The target here is an IscA/HesB family protein from Desulfatitalea, and the binder is a nanobody, a single antibody domain that reaches its target mainly through three loops, CDR1 to CDR3. Every structure and outcome below is computed, judged from the modelled binding interface, and none is measured. Whether any of these designs really binds is unknown.

Target sequence: MLNVTDAAQERIARFFDDNEIKPIRVFMASRCGGSQMALALDSIHPDDATFEFAGIQYVVDKVFLELAQPIEIDFAGEGFKVTTALPSNGGCGGCGSSESCCS

Starting design: DVQLQASGGGSVQAGGSLRLSCVASQNIRHFLFMGWYRQVPGSQRERVALIDGDEIEYAGSVEGRFTISRDNAKNSIYLQMNNLKPEDSAVYYCRALALQDYWGQGTQVTVSS

Structure prediction before any mutation:
Amino acid sequence: MLNVTDAAQERIARFFDDNEIKPIRVFMASRCGGSQMALALDSIHPDDATFEFAGIQYVVDKVFLELAQPIEIDFAGEGFKVTTALPSNGGCGGCGSSESCCS
Amino acid sequence: DVQLQASGGGSVQAGGSLRLSCVASQNIRHFLFMGWYRQVPGSQRERVALIDGDEIEYAGSVEGRFTISRDNAKNSIYLQMNNLKPEDSAVYYCRALALQDYWGQGTQVTVSS
């Protein structure tokens, strides 16, 4: 399943005060040295699962959702945190060293 | 797609001043917040200054010496750094948060005693 915390919902609502309201896609992005969860504005596609919190739509590819659930979107301190059940093979945790880890 | 370009770094003697600039490729009113961070090799990146809506925060080590500001017309934020100390030497990064996190390329600040 997908959950969006109250903290995240508040910040997303604030984001849409100054931006066009569109569905938010939750996905795994390829970043420096690996993969990490990301949010972006997108449209709804036929293969998406859709969720709604406080009038804002969230979309996730159905196949990806089955692998990654439970997914949680939170906002803590310095930004959005998107957590997933998938094993961490991307991001800084896979570097083995604190140096040259991508941000 | 957002790009941030940081500039204004350089070498200066202790007690001197520098002004860092960060220009965004889009209107900065669209971000939840923007700020400046710095990193010394071998350490974690630390927050220096942050603009979150109308609120401004500074790290304790720079409060009173550094001033963050923004210019919406130029899609820019700035960091005025006064009374610089050798411990302020670091690579400085600007950051903007929307739904995604955007970072500029670093600009080196070197303060010699």

Residues are numbered sequentially along each chain as shown, so binder numbers may differ from antibody schemes.

In the starting model, binder CDR1 and CDR3 do most of the work. L99 sits among target residues F15, I24, L39, A40, L41 and F80, a greasy patch. L32 packs against R14, F15 and F80, L97 against F75, and A98 against F15. Charged pairs surround this core: binder R29 with target D18, D52 with R11 and R14, and R95 with E78. Y37 also hydrogen-bonds to E78, F33 packs on it, H30 bonds with D18 and N19, and Q100 holds the backbone of L39. This design is the first parent sequence, against which each change is judged.

## Round 1: L99I+Q100Y

Both changes are in CDR3. L99 fills the greasy patch, and the side chain of Q100 hydrogen-bonds to the backbone of target L39. Is L99I+Q100Y predicted to make the binder stick better to the target?

Prediction: No, it makes modelled binding worse, so the parent sequence stays as it is. I99 keeps most of its neighbors but loses L41. Y100 gives up the bond to L39, packing on F27 and R31 and hydrogen-bonding to R31 instead. Binder R95 also loses its packing on E78. The new tyrosine contacts probably don't repay what is lost, though the pair can't be separated.

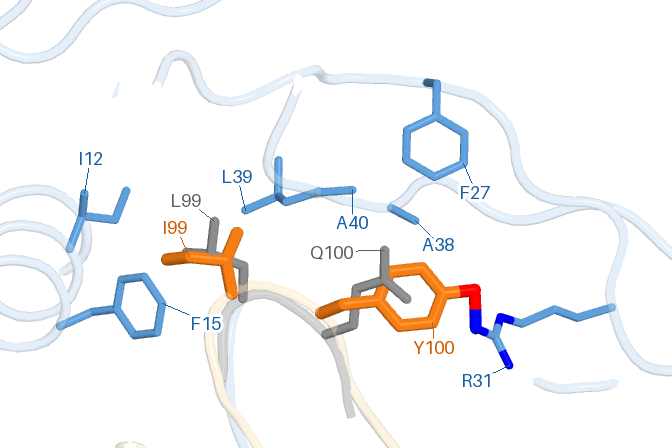
Close-up of L99I+Q100Y near target residues F15, F27, R31, L39 and A40, with the old side chains gray, the new ones orange and the target's residues blue. Only one of the repeated predictions is pictured each time, with dashes for its possible hydrogen bonds; the text counts only contacts that most of the models share.

## Round 2: L32G+L97K

L32, in CDR1, packs on target R14, F15 and F80. L97, in CDR3, packs on F75. Does L32G+L97K push the predicted affinity up or down?

Prediction: Down, and by a large margin. The parent sequence is unchanged. The model can't place either new residue with confidence, so there are no new contacts to read. Glycine has no side chain to fill the space leucine occupied, and lysine brings a charge to a spot beside a greasy phenylalanine. Either could plausibly hurt.

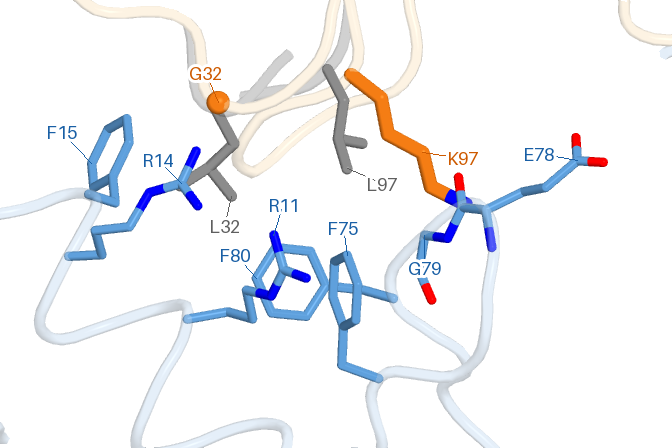
Close-up of L32G+L97K, laid onto the earlier design's pose, near target residues R14, F15, F75 and F80.

## Round 3: H30R+D101E

H30, in CDR1, hydrogen-bonds to the backbone of D18 and to N19, and packs on N19. D101, in CDR3, has no steady contact with the target. Is predicted binding gained or reduced with H30R+D101E?

Prediction: Gained, clearly. Both changes carry forward into a new parent sequence. R30 keeps the bonds and packing at N19 but loses the one to the backbone of D18, while E101 still touches nothing steadily. The contacts alone don't explain the gain. A positive charge near acidic D18 may help, but that is only an inference.

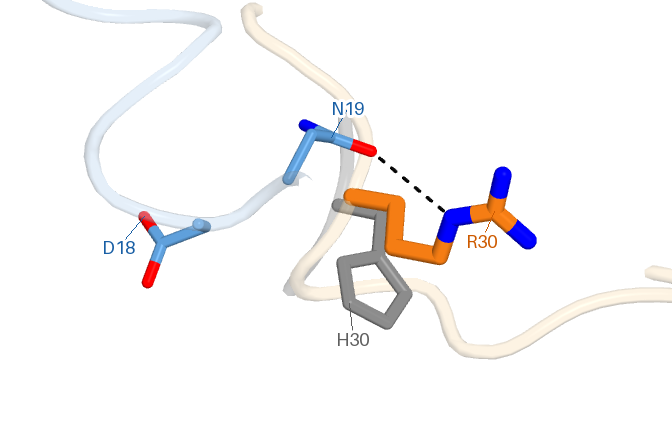
Close-up of H30R near target residues D18 and N19.

## Round 4: L32T+R95K

L32 still packs on R14, F15 and F80. R95, in CDR3, forms a salt bridge with target E78, packs on it and hydrogen-bonds to its backbone. With L32T+R95K, does the model expect the binder to hold on better?

Prediction: No, it makes predicted binding far worse, and the parent sequence stands. Neither new side chain settles into a position the model trusts. Lysine keeps the positive charge, so the smaller, more polar threonine may be the heavier loss, but the two changes came together.

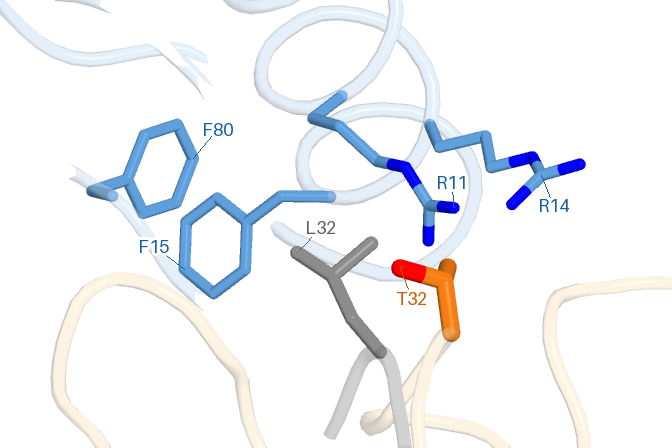
Close-up of L32T near target residues R11, R14, F15 and F80.

## Round 5: L32A+L97I

L32 has the same neighbors as before. In the current parent sequence, L97 packs on both F75 and G79. Would you expect L32A+L97I to move the modelled affinity up or down?

Prediction: Down, steeply. Nothing carries forward. Again the model gives no dependable placement for either residue. Alanine stays nonpolar but is much smaller than leucine, so it probably leaves space unfilled beside F15 and F80. Isoleucine matches leucine in size but not in shape, and its share of the damage is unknown.

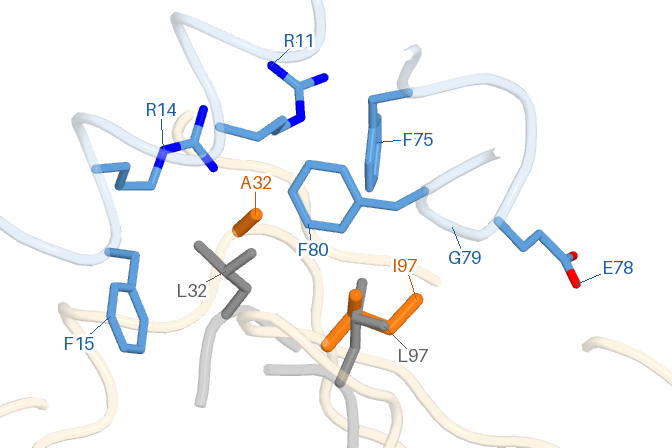
Close-up of L32A+L97I near target residues R14, F15, F75, G79 and F80.

## Round 6: R30H+E101F

R30 hydrogen-bonds to and packs on N19. E101 has no steady target contact. This pair restores the original histidine at 30 and puts an aromatic residue at 101. Is predicted binding gained or reduced?

Prediction: Reduced, by a lot, and the parent sequence keeps R30 and E101. Neither replacement has a reliable modelled position. Histidine was placed well in the starting design, so suspicion leans toward F101, a bulky greasy side chain where a charged one had been. No variant tests it alone.

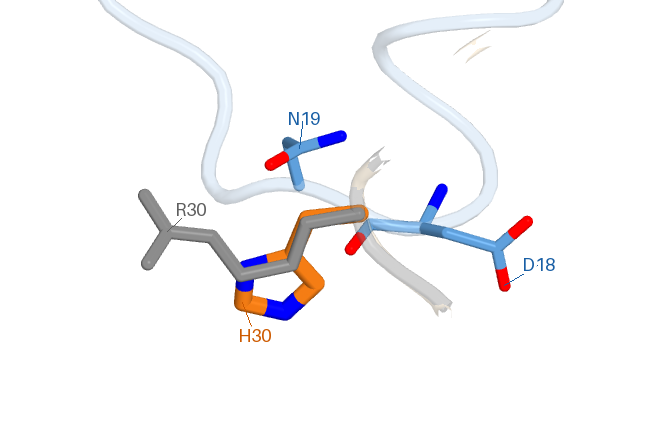
Close-up of R30H, laid onto the earlier design's pose, near target residues D18 and N19.

## Round 7: L97F+L99I

Both leucines are in CDR3: L97 packs on F75 and G79, and L99 on F15, I24, L39, A40, L41 and F80. Does L97F+L99I improve the predicted grip on the target?

Prediction: No, it makes it far worse, and the parent sequence is kept. Neither side chain can be located with confidence. L99I also appeared in Round 1, where the drop was milder, so the bulkier F97 may be adding to the harm. The partners and parent sequences differ, so this stays tentative.

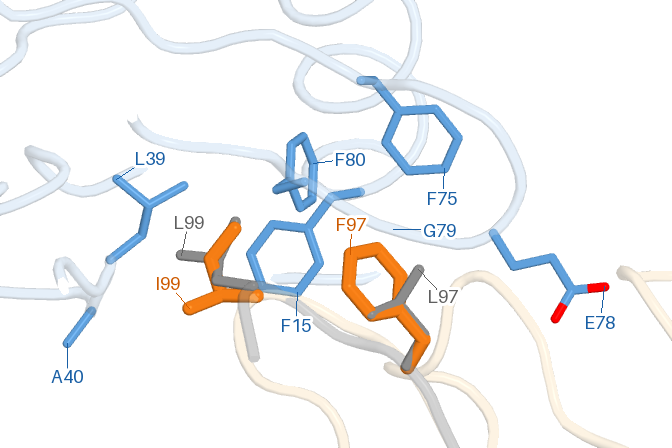
Close-up of L97F+L99I, laid onto the earlier design's pose, near target residues F15, L39, F75, G79 and F80.

## Round 8: F33S+A98G

F33, in CDR1, packs on target F75 and E78. A98, in CDR3, packs on F15. Both changes make the side chain smaller. Which way does F33S+A98G push the predicted affinity, up or down?

Prediction: Up, and by a large margin. Both changes join H30R and D101E in a new parent sequence. S33 has no steady target contact, and G98 only grazes F15 and F80. The model therefore improves while direct contacts shrink, which the contacts don't explain. Less crowding around the neighboring residues is one possible reason.

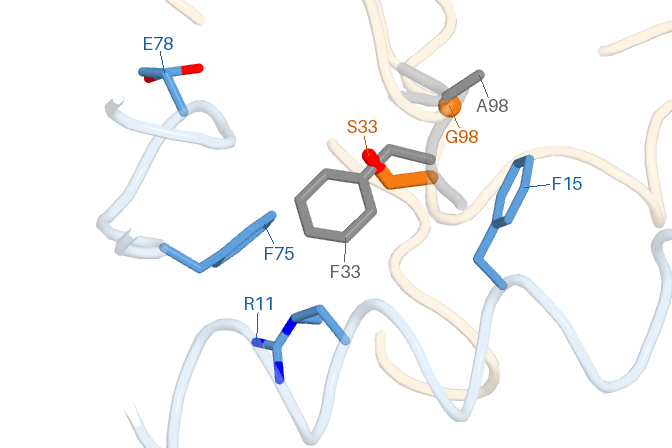
Close-up of F33S+A98G near target residues R11, F15, F75 and E78.

## Round 9: R30H+L97V

R30 bonds to and packs on N19, and L97 packs on F75 and G79. Histidine returns at 30, this time beside a slightly smaller nonpolar residue at 97. Is modelled binding gained or reduced with R30H+L97V?

Prediction: Reduced, heavily. The parent sequence does not change. H30 keeps its backbone hydrogen bond to N19 and its packing there, but loses the other hydrogen bond. V97 loses F75 and only brushes E78 and G79. Valine is probably too small to replace leucine here, though both changes may contribute.

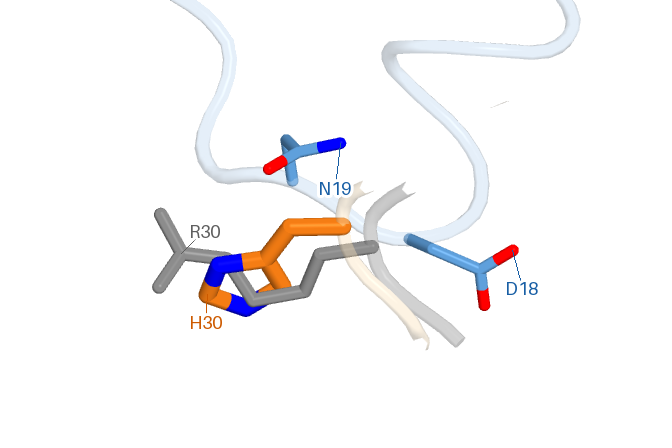
Close-up of R30H near target residues D18 and N19.

## Round 10: R29G+L32F

In the current parent sequence, R29 makes only slight contact with D18, while L32 packs on R11, R14, F15 and F80. Is R29G+L32F predicted to make the binder stick better?

Prediction: No, binding is expected to be far worse, so both original residues stay. The model settles on no position for either new one. Phenylalanine is greasy like leucine, but larger and rigid, and may not fit the same space. Glycine also removes a positive charge near D18, so the blame can't be assigned.

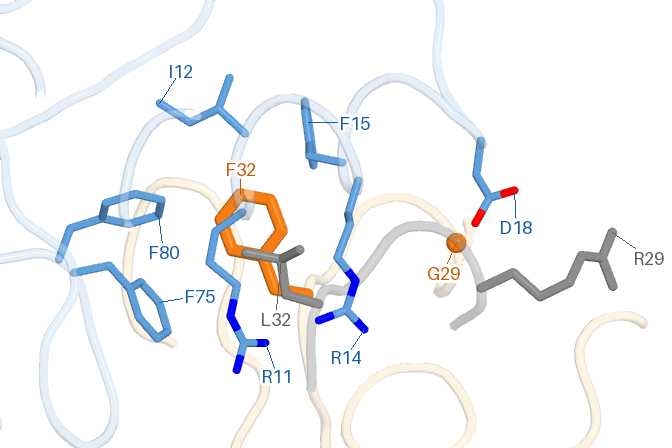
Close-up of R29G+L32F near target residues R11, R14, F15, D18 and F80.

## Round 11: R95N+G98A

R95 has its salt bridge, packing and backbone hydrogen bond at E78. G98 lightly touches F15 and F80. This pair neutralizes 95 and restores the original alanine at 98. Does predicted affinity go up or down?

Prediction: Down, by a wide margin, with no change to the parent sequence. Both residues lack a trustworthy placement. Asparagine is uncharged, so it cannot form a salt bridge with E78, which is a likely part of the loss. The return of alanine may matter too.

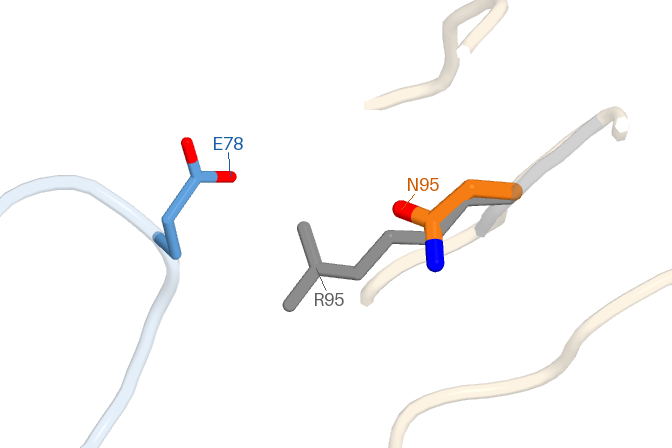
Close-up of R95N, laid onto the earlier design's pose, near target residue E78.

## Round 12: L32Q+G53T

L32 packs on R11, R14, F15 and F80. G53, in CDR2, just reaches R14. Is predicted binding gained or reduced with L32Q+G53T?

Prediction: Reduced, and severely. The parent sequence holds. No confident contacts can be read for either replacement. Glutamine is close to leucine in size but polar, which probably suits F15 and F80 poorly. What threonine does at 53 remains unclear.

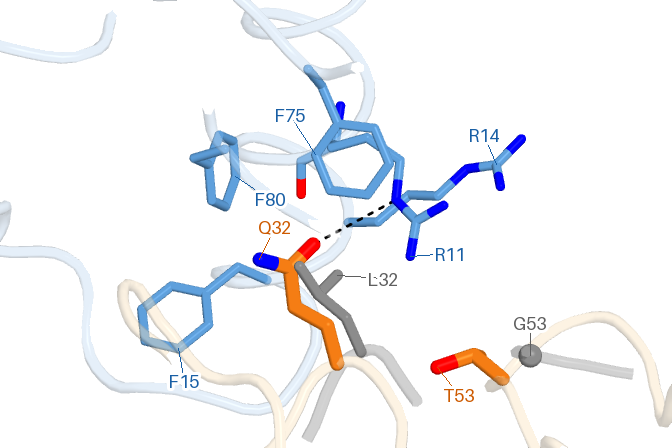
Close-up of L32Q+G53T near target residues R11, R14, F15 and F80.

## Round 13: D52Y+L97Y

D52, in CDR2, forms a salt bridge with target R14. L97 packs on F75 and G79. Both become tyrosine. Does D52Y+L97Y strengthen the modelled binding?

Prediction: No, it weakens it greatly, and the parent sequence remains. Here the new contacts are visible. Y52 packs on R11 and G77, and Y97 packs on G79 and F80 and hydrogen-bonds to the backbone of F80. Binder R47 also gains packing on E78. In exchange, D52's salt bridge and L97's contact with F75 go, R95 loses its salt bridge with E78, and L99 loses I24. Losing two charged pairs probably outweighs the new packing.

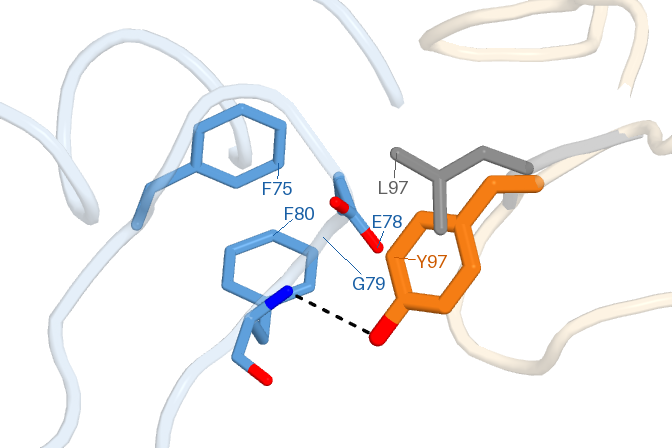
Close-up of L97Y near target residues F75, E78, G79 and F80.

## Round 14: R29S+Q100S

R29 touches D18 lightly, and the side chain of Q100 hydrogen-bonds to the backbone of L39. Both become small, polar serines. Does R29S+Q100S send the predicted affinity up or down?

Prediction: Down, plainly but not drastically. The parent sequence is retained. S29 still touches D18 lightly, and S100 still bonds to the backbone of L39, so the listed contacts don't account for the drop. Losing R29's positive charge near D18 is one possible cause.

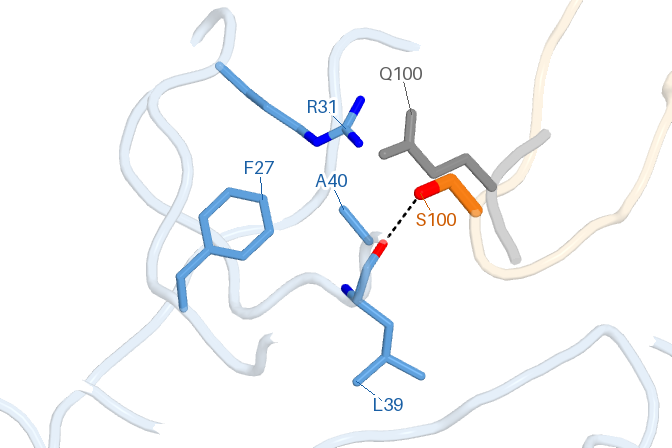
Close-up of Q100S near target residues F27, R31, L39 and A40.

## Round 15: L32F+L99F

L32 packs on R11, R14, F15 and F80, and L99 on F15, I24, L39, A40, L41 and F80. Both become phenylalanine. Is modelled binding gained or reduced?

Prediction: Reduced, by a large amount, leaving the parent sequence in place. F32 packs on R11, F15 and F80 and gains a backbone hydrogen bond to R11, but loses R14. F99 keeps only I24, L39 and L41. Elsewhere, R30 loses its backbone bond to and packing on N19, and Q100 loses its bond to L39. The larger rings probably fit less well and disturb their surroundings.

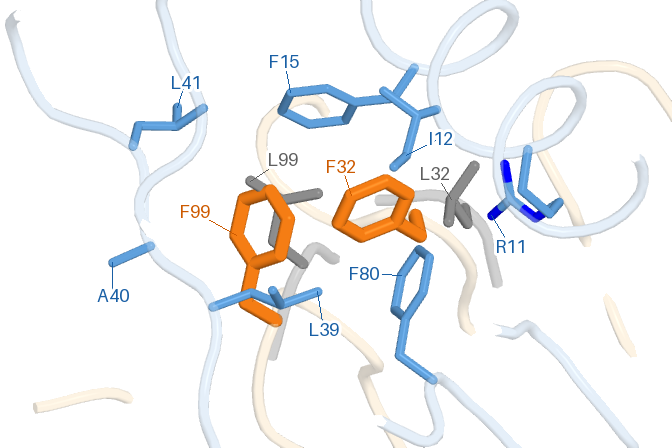
Close-up of L32F+L99F near target residues R11, F15, L39, L41 and F80.

## Round 16: R29S+L99R

R29 makes its light contact with D18, and L99 sits in the greasy patch. Serine replaces the first and arginine the second. Does R29S+L99R make the predicted complex hold together better?

Prediction: No, it makes it far worse, and the parent sequence is again unchanged. Neither residue is placed reliably. R29S was also part of the milder drop in Round 14, so L99R is the stronger suspect: a charged side chain is a poor match for a nonpolar patch.

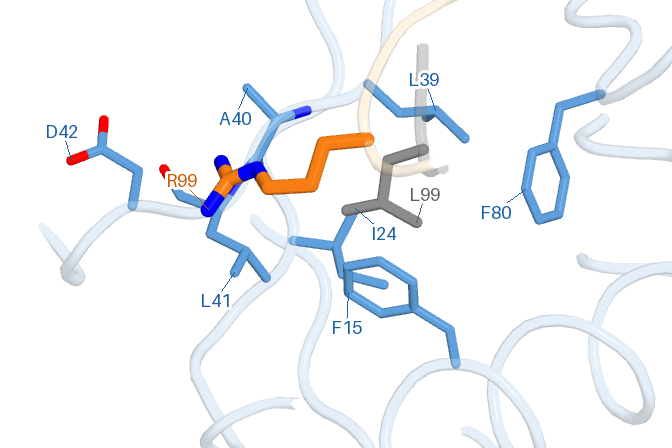
Close-up of L99R, laid onto the earlier design's pose, near target residues F15, I24, L39, L41 and F80.

## The design that comes out ahead

The best predicted design is the parent sequence from Round 8, which carries H30R, D101E, F33S and A98G. It is modelled as far better than the starting design, with a confident interface.

Final design: DVQLQASGGGSVQAGGSLRLSCVASQNIRRFLSMGWYRQVPGSQRERVALIDGDEIEYAGSVEGRFTISRDNAKNSIYLQMNNLKPEDSAVYYCRALGLQEYWGQGTQVTVSS

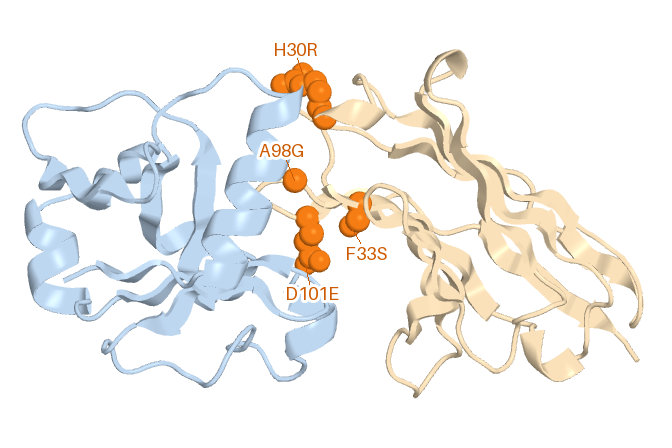
The whole final complex, with the target in pale blue, the binder in pale orange and the side chains that differ from the start as orange spheres.

## What this target wants from a binder

The predictions favor a greasy core of three leucines. At 32, beside R11, R14, F15 and F80, glycine, threonine, alanine, glutamine and phenylalanine all fare far worse. At 97, beside F75 and G79, so do lysine, isoleucine, phenylalanine, valine and tyrosine. At 99, isoleucine, phenylalanine and arginine all lose ground. Each was tested with a partner, so the pattern is firmer than any single case. It suggests avoiding side chains that are too small, too bulky, polar or charged at these positions.

Around that core, the predictions favor charges that complement the target's: arginine at 95 for E78, and aspartate at 52 for R14. Arginine at 30, beside N19, appears in the best design, and both pairs that return it to histidine do far worse. Glutamine at 100 is also worth keeping, as tyrosine and serine each sit in a losing pair. Arginine at 29 touches little, yet every pair that removes it loses.

Finally, more contact is not always better. Small residues at 33 and 98 accompany the largest predicted gain, although they touch the target less. Glutamate at 101 also belongs to the best design without touching the target, so its own contribution remains unknown.